The surface that the binder covered was mostly loop, bordered by helices and a little strand, and it mixed hydrophobic and aromatic side chains with acidic and other polar ones. It belonged to a nucleoside 2-deoxyribosyltransferase from an unclassified member of Candidatus Saccharibacteria. The binder was a nanobody of 125 residues, which reached this surface with its loops CDR1, CDR2 and CDR3.

The target sequence: MKVIYLAGKNLDRANRVAKTLEDSGYSIPCNWYYNYKDDETNFGPEDEVQAVRSADVLVYLWESDQESARYEVGMAIALGKPVVVVHDNPKWFLQLPNVRAVSRDEDIIKALSEVG

The starting nanobody: QVQLQESGGGLVQPGGSLRLSCAASGFTIEIYDMSWVRQAPGEGREWVSYIKFFSDKTYYADSVKGRFTIARDNVKNTLYLLMDSLKSDDTAVYYCARQYMGRNPRDLDDPFTVWGQGTQVTVSS

Every structure and every effect on binding described here was a computational judgment, with nothing measured. Residues are numbered sequentially along each chain, not by an antibody scheme. Each design was made from the best one so far, the incumbent, and compared with it.

The first design replaced binder K with H at position 52 in CDR2 and G with V at position 102 in CDR3. K52 had a salt bridge with target D47 and a hydrogen bond to the backbone of target N42, while G102 only grazed target T41, N42 and F43. The prediction was that this variant might well bind less tightly than the incumbent. It could not be placed reliably on the target. Lost charge or crowding by valine could have been responsible, but the pairing did not separate them.

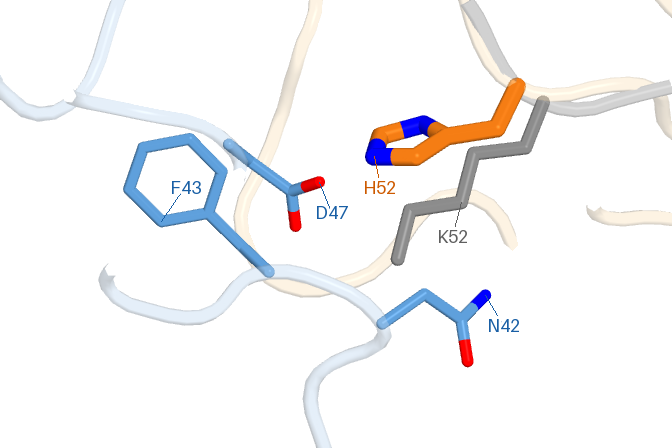
K to H at position 52 near target N42, F43 and D47, with the old side chain gray, the new one orange and target residues blue. The close-ups each come from a single predicted structure, whose polar contacts are dashed; the text follows the consensus of the predictions, so the two can differ.

The second design changed F to N at position 54 in CDR2, where the ring had rested against Q50 and S54 on a target helix. Predicted affinity went down. No dependable pose emerged, but a small polar amide probably could not cover the helix as a broad ring did.

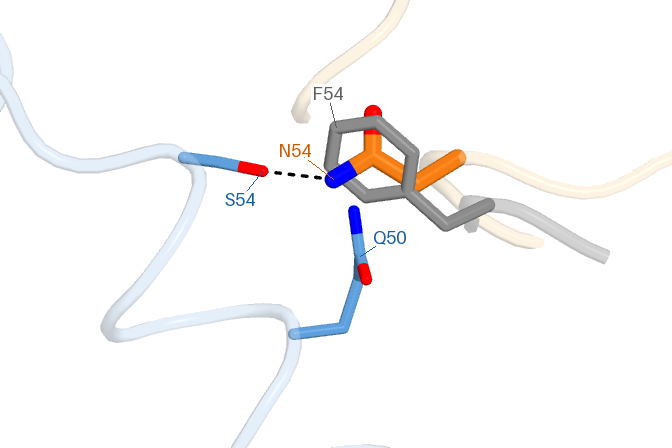
F to N at position 54, with target Q50 and S54.

Next came F to Y at position 53 with R to N at position 103. Binder F53 had packed against target F43 and D47, and R103 had hydrogen-bonded to the backbone of target Y34. This variant was expected to bind more weakly than the incumbent. Its contacts were uncertain; either a hydroxyl added in a snug spot or the loss of arginine's reach might have been costly.

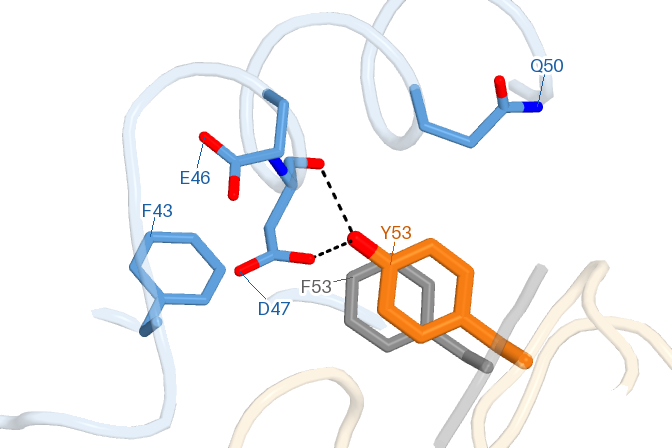
F to Y at position 53, with target F43, E46, D47 and Q50.

Another design paired Y to F at position 32 in CDR1 with F to S at position 54. Y32 had hydrogen-bonded to target S27 and leaned on target P29, and F54 had covered target Q50 and S54. With both replacements, the modelled interaction was weaker than the incumbent's. The binder had given up a hydroxyl at one site and a ring at the other, and without a trustworthy pose neither loss could be singled out.

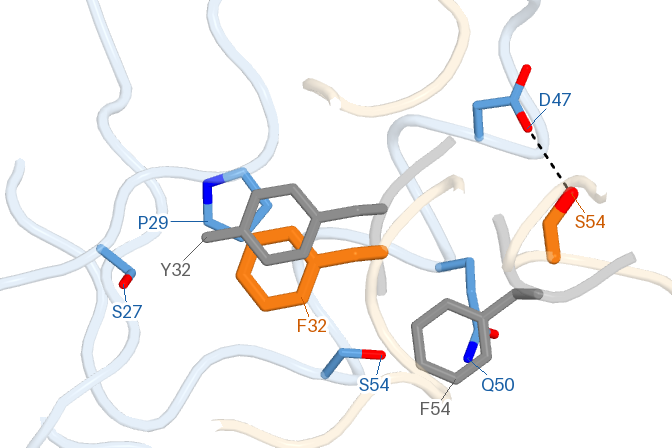
F to S at position 54 and Y to F at position 32, with target S27, P29, D47, Q50 and S54.

In CDR3, Y to K at position 100 replaced a residue that had hydrogen-bonded to target E22 and lain against target I28, P29 and N31. When this replacement was made, computed binding went down, and the binder's position became unclear. Lysine could in principle pair with a glutamate, but its flexible chain was probably a poor substitute for the ring's flat packing surface.

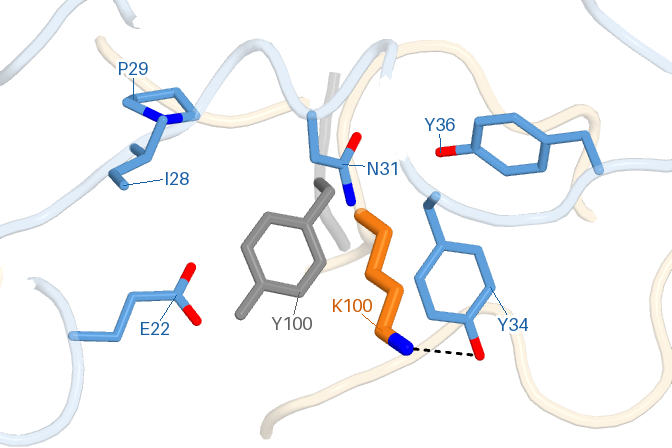
Y to K at position 100, with target E22, I28, P29, N31, Y34 and Y36.

Y to I at position 100 then came with G to T at position 102. The tyrosine had linked target E22 to the loop around target P29, and the glycine had brushed target T41 through F43. The variant seemed likely, by prediction, to bind less tightly than the incumbent. No reliable complex was obtained. Both new side chains branch next to the backbone and might have distorted CDR3, though losing the tyrosine could have been enough.

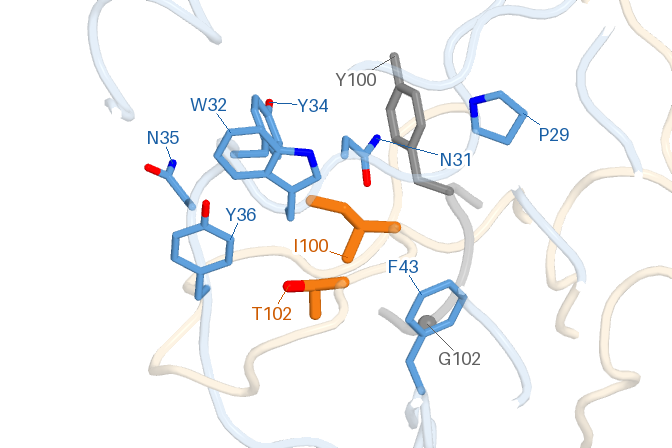
Y to I at position 100 and G to T at position 102, with target P29, N31, W32, Y34, N35, Y36 and F43.

The following design combined Y to T at position 32 with Y to F at position 100. Both tyrosines had touched target P29, with hydrogen bonds to target S27 and E22 respectively. Under these replacements, modelled affinity fell, and the new contacts could not be assigned. Phenylalanine kept a ring but had no hydroxyl to offer E22, while threonine gave up a ring altogether, so either was a plausible cause.

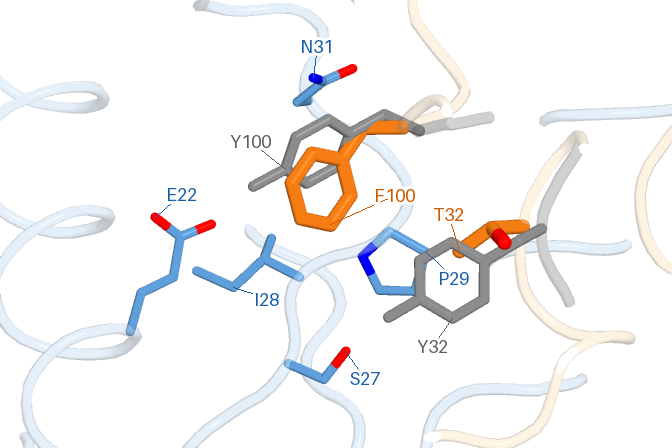
Y to F at position 100 and Y to T at position 32, with target E22, S27, I28, P29 and N31.

K to H at position 52 was then made by itself, replacing the lysine that had engaged target D47 and the backbone of target N42. Weaker binding than the incumbent's was expected. Although the pose was unresolved, this showed that histidine could lower the prediction without the valine of the first design. Shorter than lysine and mostly uncharged at neutral pH, it probably could not sustain the salt bridge.

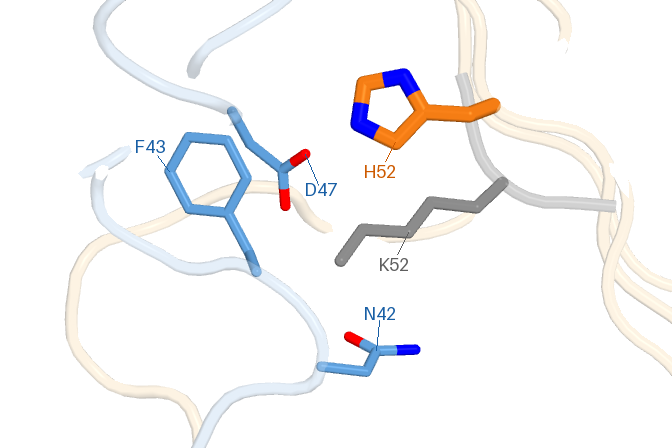
K to H at position 52, with target N42, F43 and D47.

Y to D at position 32 and Y to T at position 100 again changed the tyrosines that had flanked target P29 and bonded to target S27 and E22. Carrying these, the binder formed a weaker predicted interaction than the incumbent did, with no well-defined placement. Small polar side chains presumably left the proline poorly covered, though each one's share was unknown.

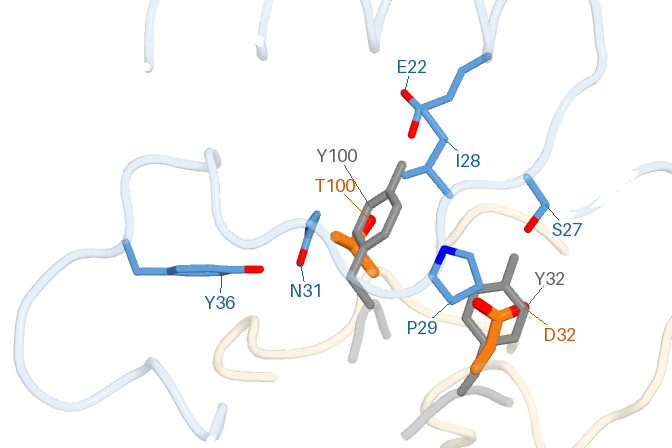
Y to T at position 100 and Y to D at position 32, with target E22, S27, I28, P29, N31 and Y36.

The next replacement was M to F at position 101 in CDR3. The methionine had nestled against target P29, C30 and A51, and its backbone had hydrogen-bonded to that of P29. With phenylalanine there, computed binding dropped. The geometry was too uncertain to read, but since both residues are hydrophobic, shape was the likelier problem: a wide, rigid ring may not fit where a slender chain did.

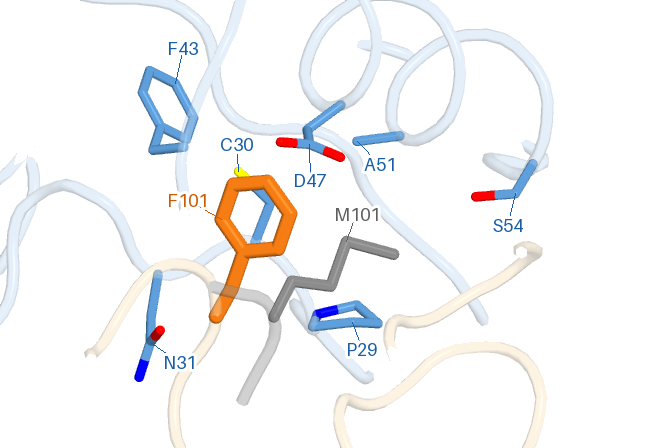
M to F at position 101, with target P29, C30, N31, F43, D47, A51 and S54.

In CDR1, I to D at position 31 changed a residue that had sat against target V3 and P29. Taken alone, this replacement was predicted to be likely to loosen binding. The variant had no convincing pose of its own. A carboxylate is costly to strip of water, and this nonpolar patch probably offered nothing in return.

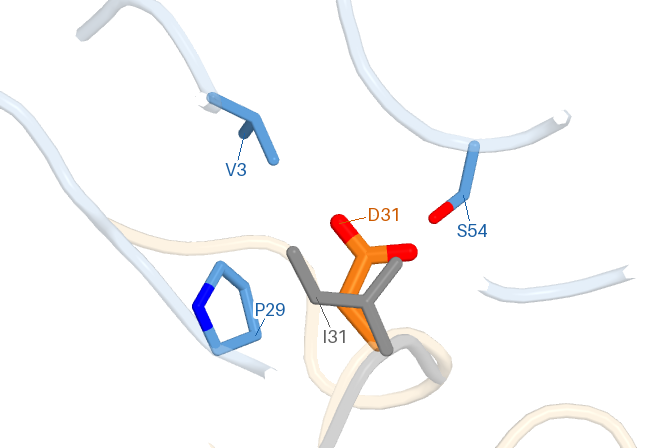
I to D at position 31, laid onto the earlier design's pose, with target V3, P29 and S54.

I to T at position 31 was paired with F to H at position 54, altering the residues that had met target V3 and P29 and target Q50 and S54, respectively. Predicted affinity declined, and the binder could not be positioned with confidence. Each replacement roughly kept the old shape while being smaller and more polar, so either might have weakened the packing.

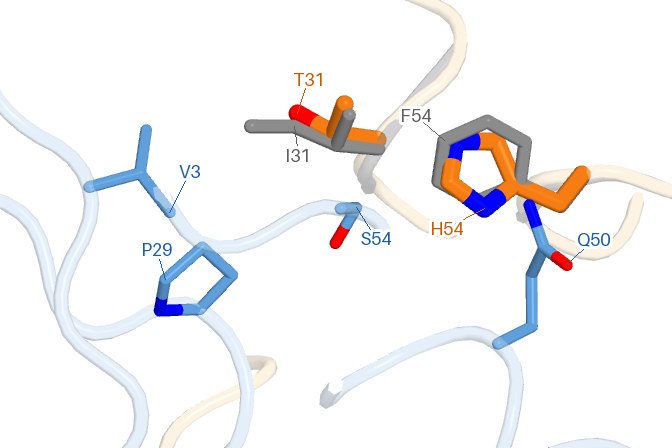
I to T at position 31 and F to H at position 54, laid onto the earlier design's pose, with target V3, P29, Q50 and S54.

K to Y at position 52 once more replaced the binder's partner for target D47 and N42. This variant was expected to hold the target more weakly than the incumbent, and its contacts remained undetermined. Together with the histidine result, it suggested that the site needed lysine's positive charge and flexible reach, which neither ring supplied.

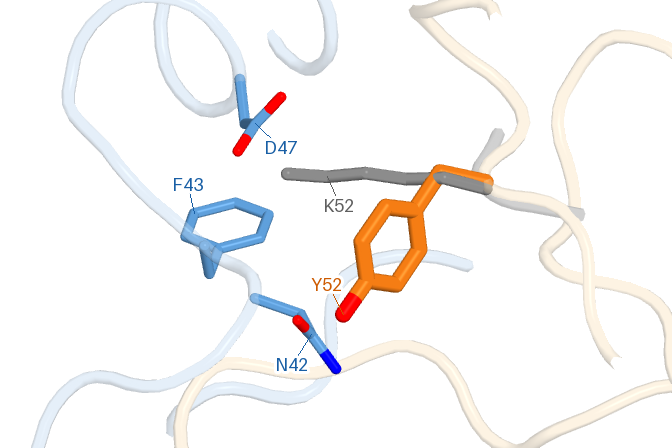
K to Y at position 52, laid onto the earlier design's pose, with target N42, F43 and D47.

The starting nanobody was still the incumbent when F to Y at position 54 was combined with F to N at position 112 in CDR3. F54 had lain on target Q50 and S54, whereas F112 had made no lasting contact with the target. Carrying both, the binder formed a far stronger predicted interaction, and this design became the incumbent.

Y54 kept the packing on Q50 and S54, N112 now touched target Y34, and binder Y59 gained a hydrogen bond to target N42. Tyrosine preserved the six-membered ring missing from the other replacements at position 54, and asparagine may have let CDR3 settle closer to the target. Neither was tested alone, so the credit belonged to the pair, and both were carried forward.

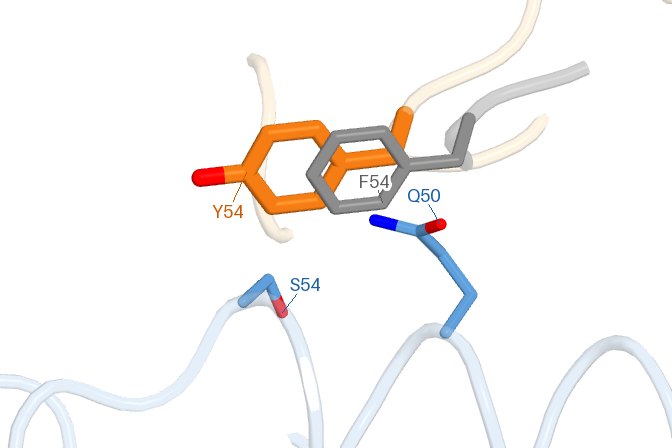
F to Y at position 54, with target Q50 and S54.

On this background came M to P at position 101 and D to N at position 110. In the incumbent, M101 had its backbone bond to target P29 and touched target P29, C30, F43 and A51, while D110 rested on target Y36. With these replacements, computed binding stayed about where it was, and neither was kept.

P101 still met target P29 and F43 but, having no amide hydrogen, lost the backbone bond. N110 stayed against target Y36 and hydrogen-bonded to it through its own backbone. Binder R103 gained a salt bridge with target D38, and N104 a hydrogen bond to the backbone of target E40, while the bonds from Y59 to target N42 and Y100 to target E22 disappeared. Gains and losses apparently cancelled.

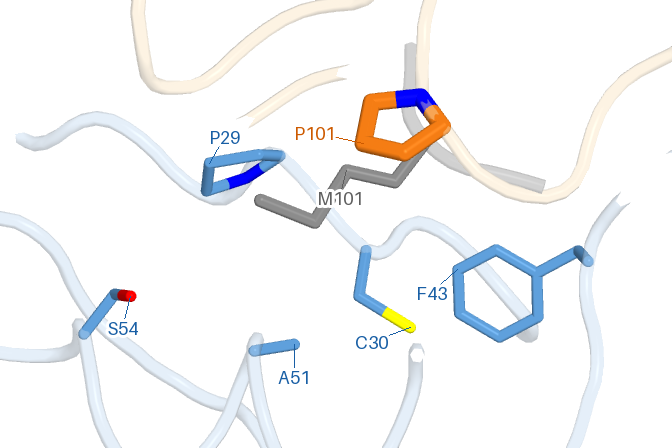
M to P at position 101, with target P29, C30, F43, A51 and S54.

Y to I at position 50 in CDR2 replaced a tyrosine that had hydrogen-bonded to target N42. By prediction, the variant might well bind less tightly than the incumbent, and it was set aside. I50 scarcely reached N42, binder Y59 lost its bond to that residue, and F53 came away from target F43. A new salt bridge from binder K57 to target D47 did not appear to compensate. The tyrosine probably helped position its neighbors as well as making its own bond.

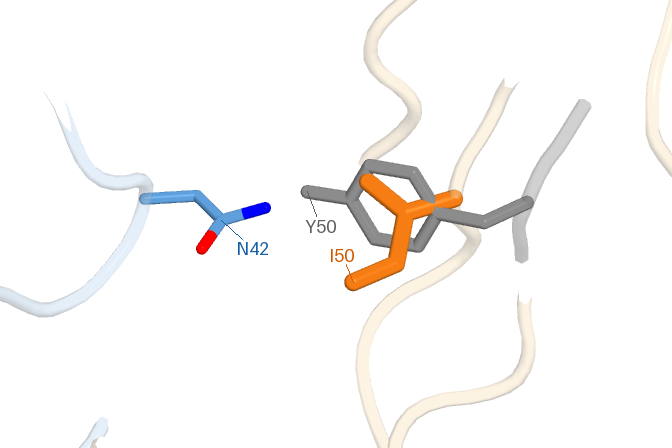
Y to I at position 50, with target N42.

Y to G at position 32 removed a side chain that, in this incumbent, lay against target P29 without the earlier bond to target S27. Predicted affinity fell steeply, no credible pose remained, and the incumbent stood. The ring's packing therefore seemed important in its own right, although glycine could also have made CDR1 too flexible.

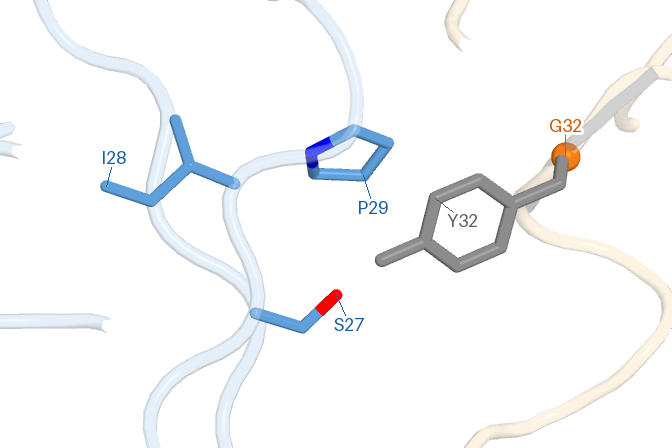
Y to G at position 32, with target S27, I28 and P29.

I to V at position 31 shortened by one carbon the side chain that had touched target V3 and P29. This variant was expected to bind more tightly, and it became the incumbent. V31 kept only the contact with P29. Elsewhere, binder K52 gained a hydrogen bond to target N42 and R103 came against target Y36, while P111 left target Y34. The local contacts did not explain the gain; perhaps a smaller, still nonpolar residue let the binder seat itself a little differently.

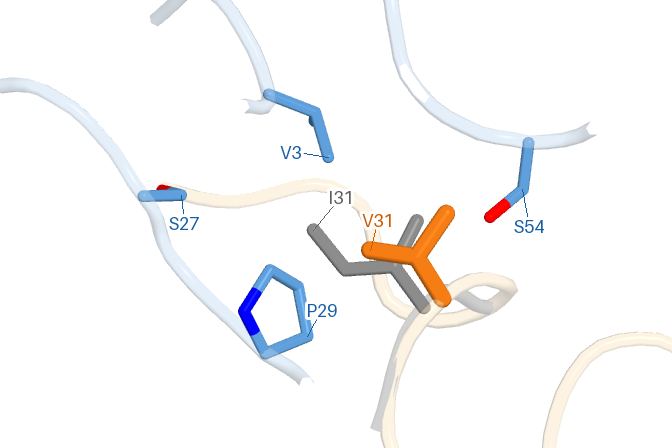
I to V at position 31, with target V3, S27, P29 and S54.

That design was the best overall, carrying I to V at position 31, F to Y at position 54 and F to N at position 112. Its predicted binding was far better than the starting nanobody's, although confidence in the modelled interface was only moderate.

Its sequence: QVQLQESGGGLVQPGGSLRLSCAASGFTIEVYDMSWVRQAPGEGREWVSYIKFYSDKTYYADSVKGRFTIARDNVKNTLYLLMDSLKSDDTAVYYCARQYMGRNPRDLDDPNTVWGQGTQVTVSS

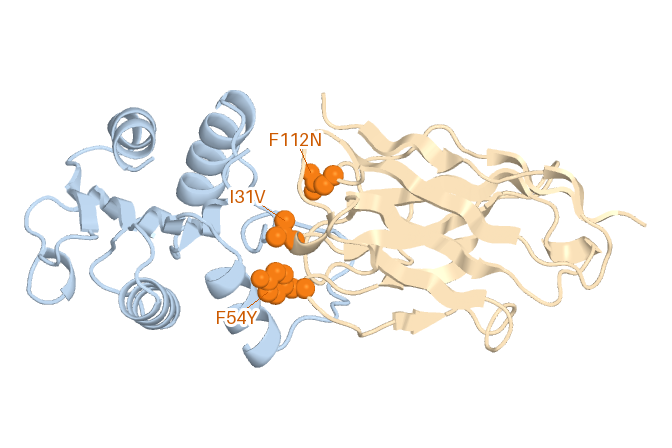
The whole final complex, with the target pale blue, the binder pale orange and the side chains that differ from the start as orange spheres.

Overall, the predictions favored a binder that surrounded target P29 with a small nonpolar side chain at position 31, tyrosines at 32 and 100, and methionine at 101, with Y100 also bonding to target E22. Around target N42 and D47, they favored a positive lysine at 52 and a hydrogen-bonding tyrosine at 50, joined in the best model by Y59 and the backbone of G102. Against the helix bearing target Q50 and S54, they favored aromatic rings, phenylalanine at 53 and tyrosine at 54, the latter in company with asparagine at 112. That asparagine and the binder's polar R103, N104 and D110 met the target loop from Y34 to E40, though their separate contributions were not established.

The predictions disfavored aspartate at 31, glycine at 32, isoleucine at 50, a ring in place of lysine at 52, a small polar residue at 54, lysine at 100 and a bulky ring at 101. Proline at 101 was tolerated, without benefit, alongside asparagine at 110. Replacements at 53, 102 and 103 appeared only in paired designs with weaker predicted binding, so the case for leaving those positions alone was less certain.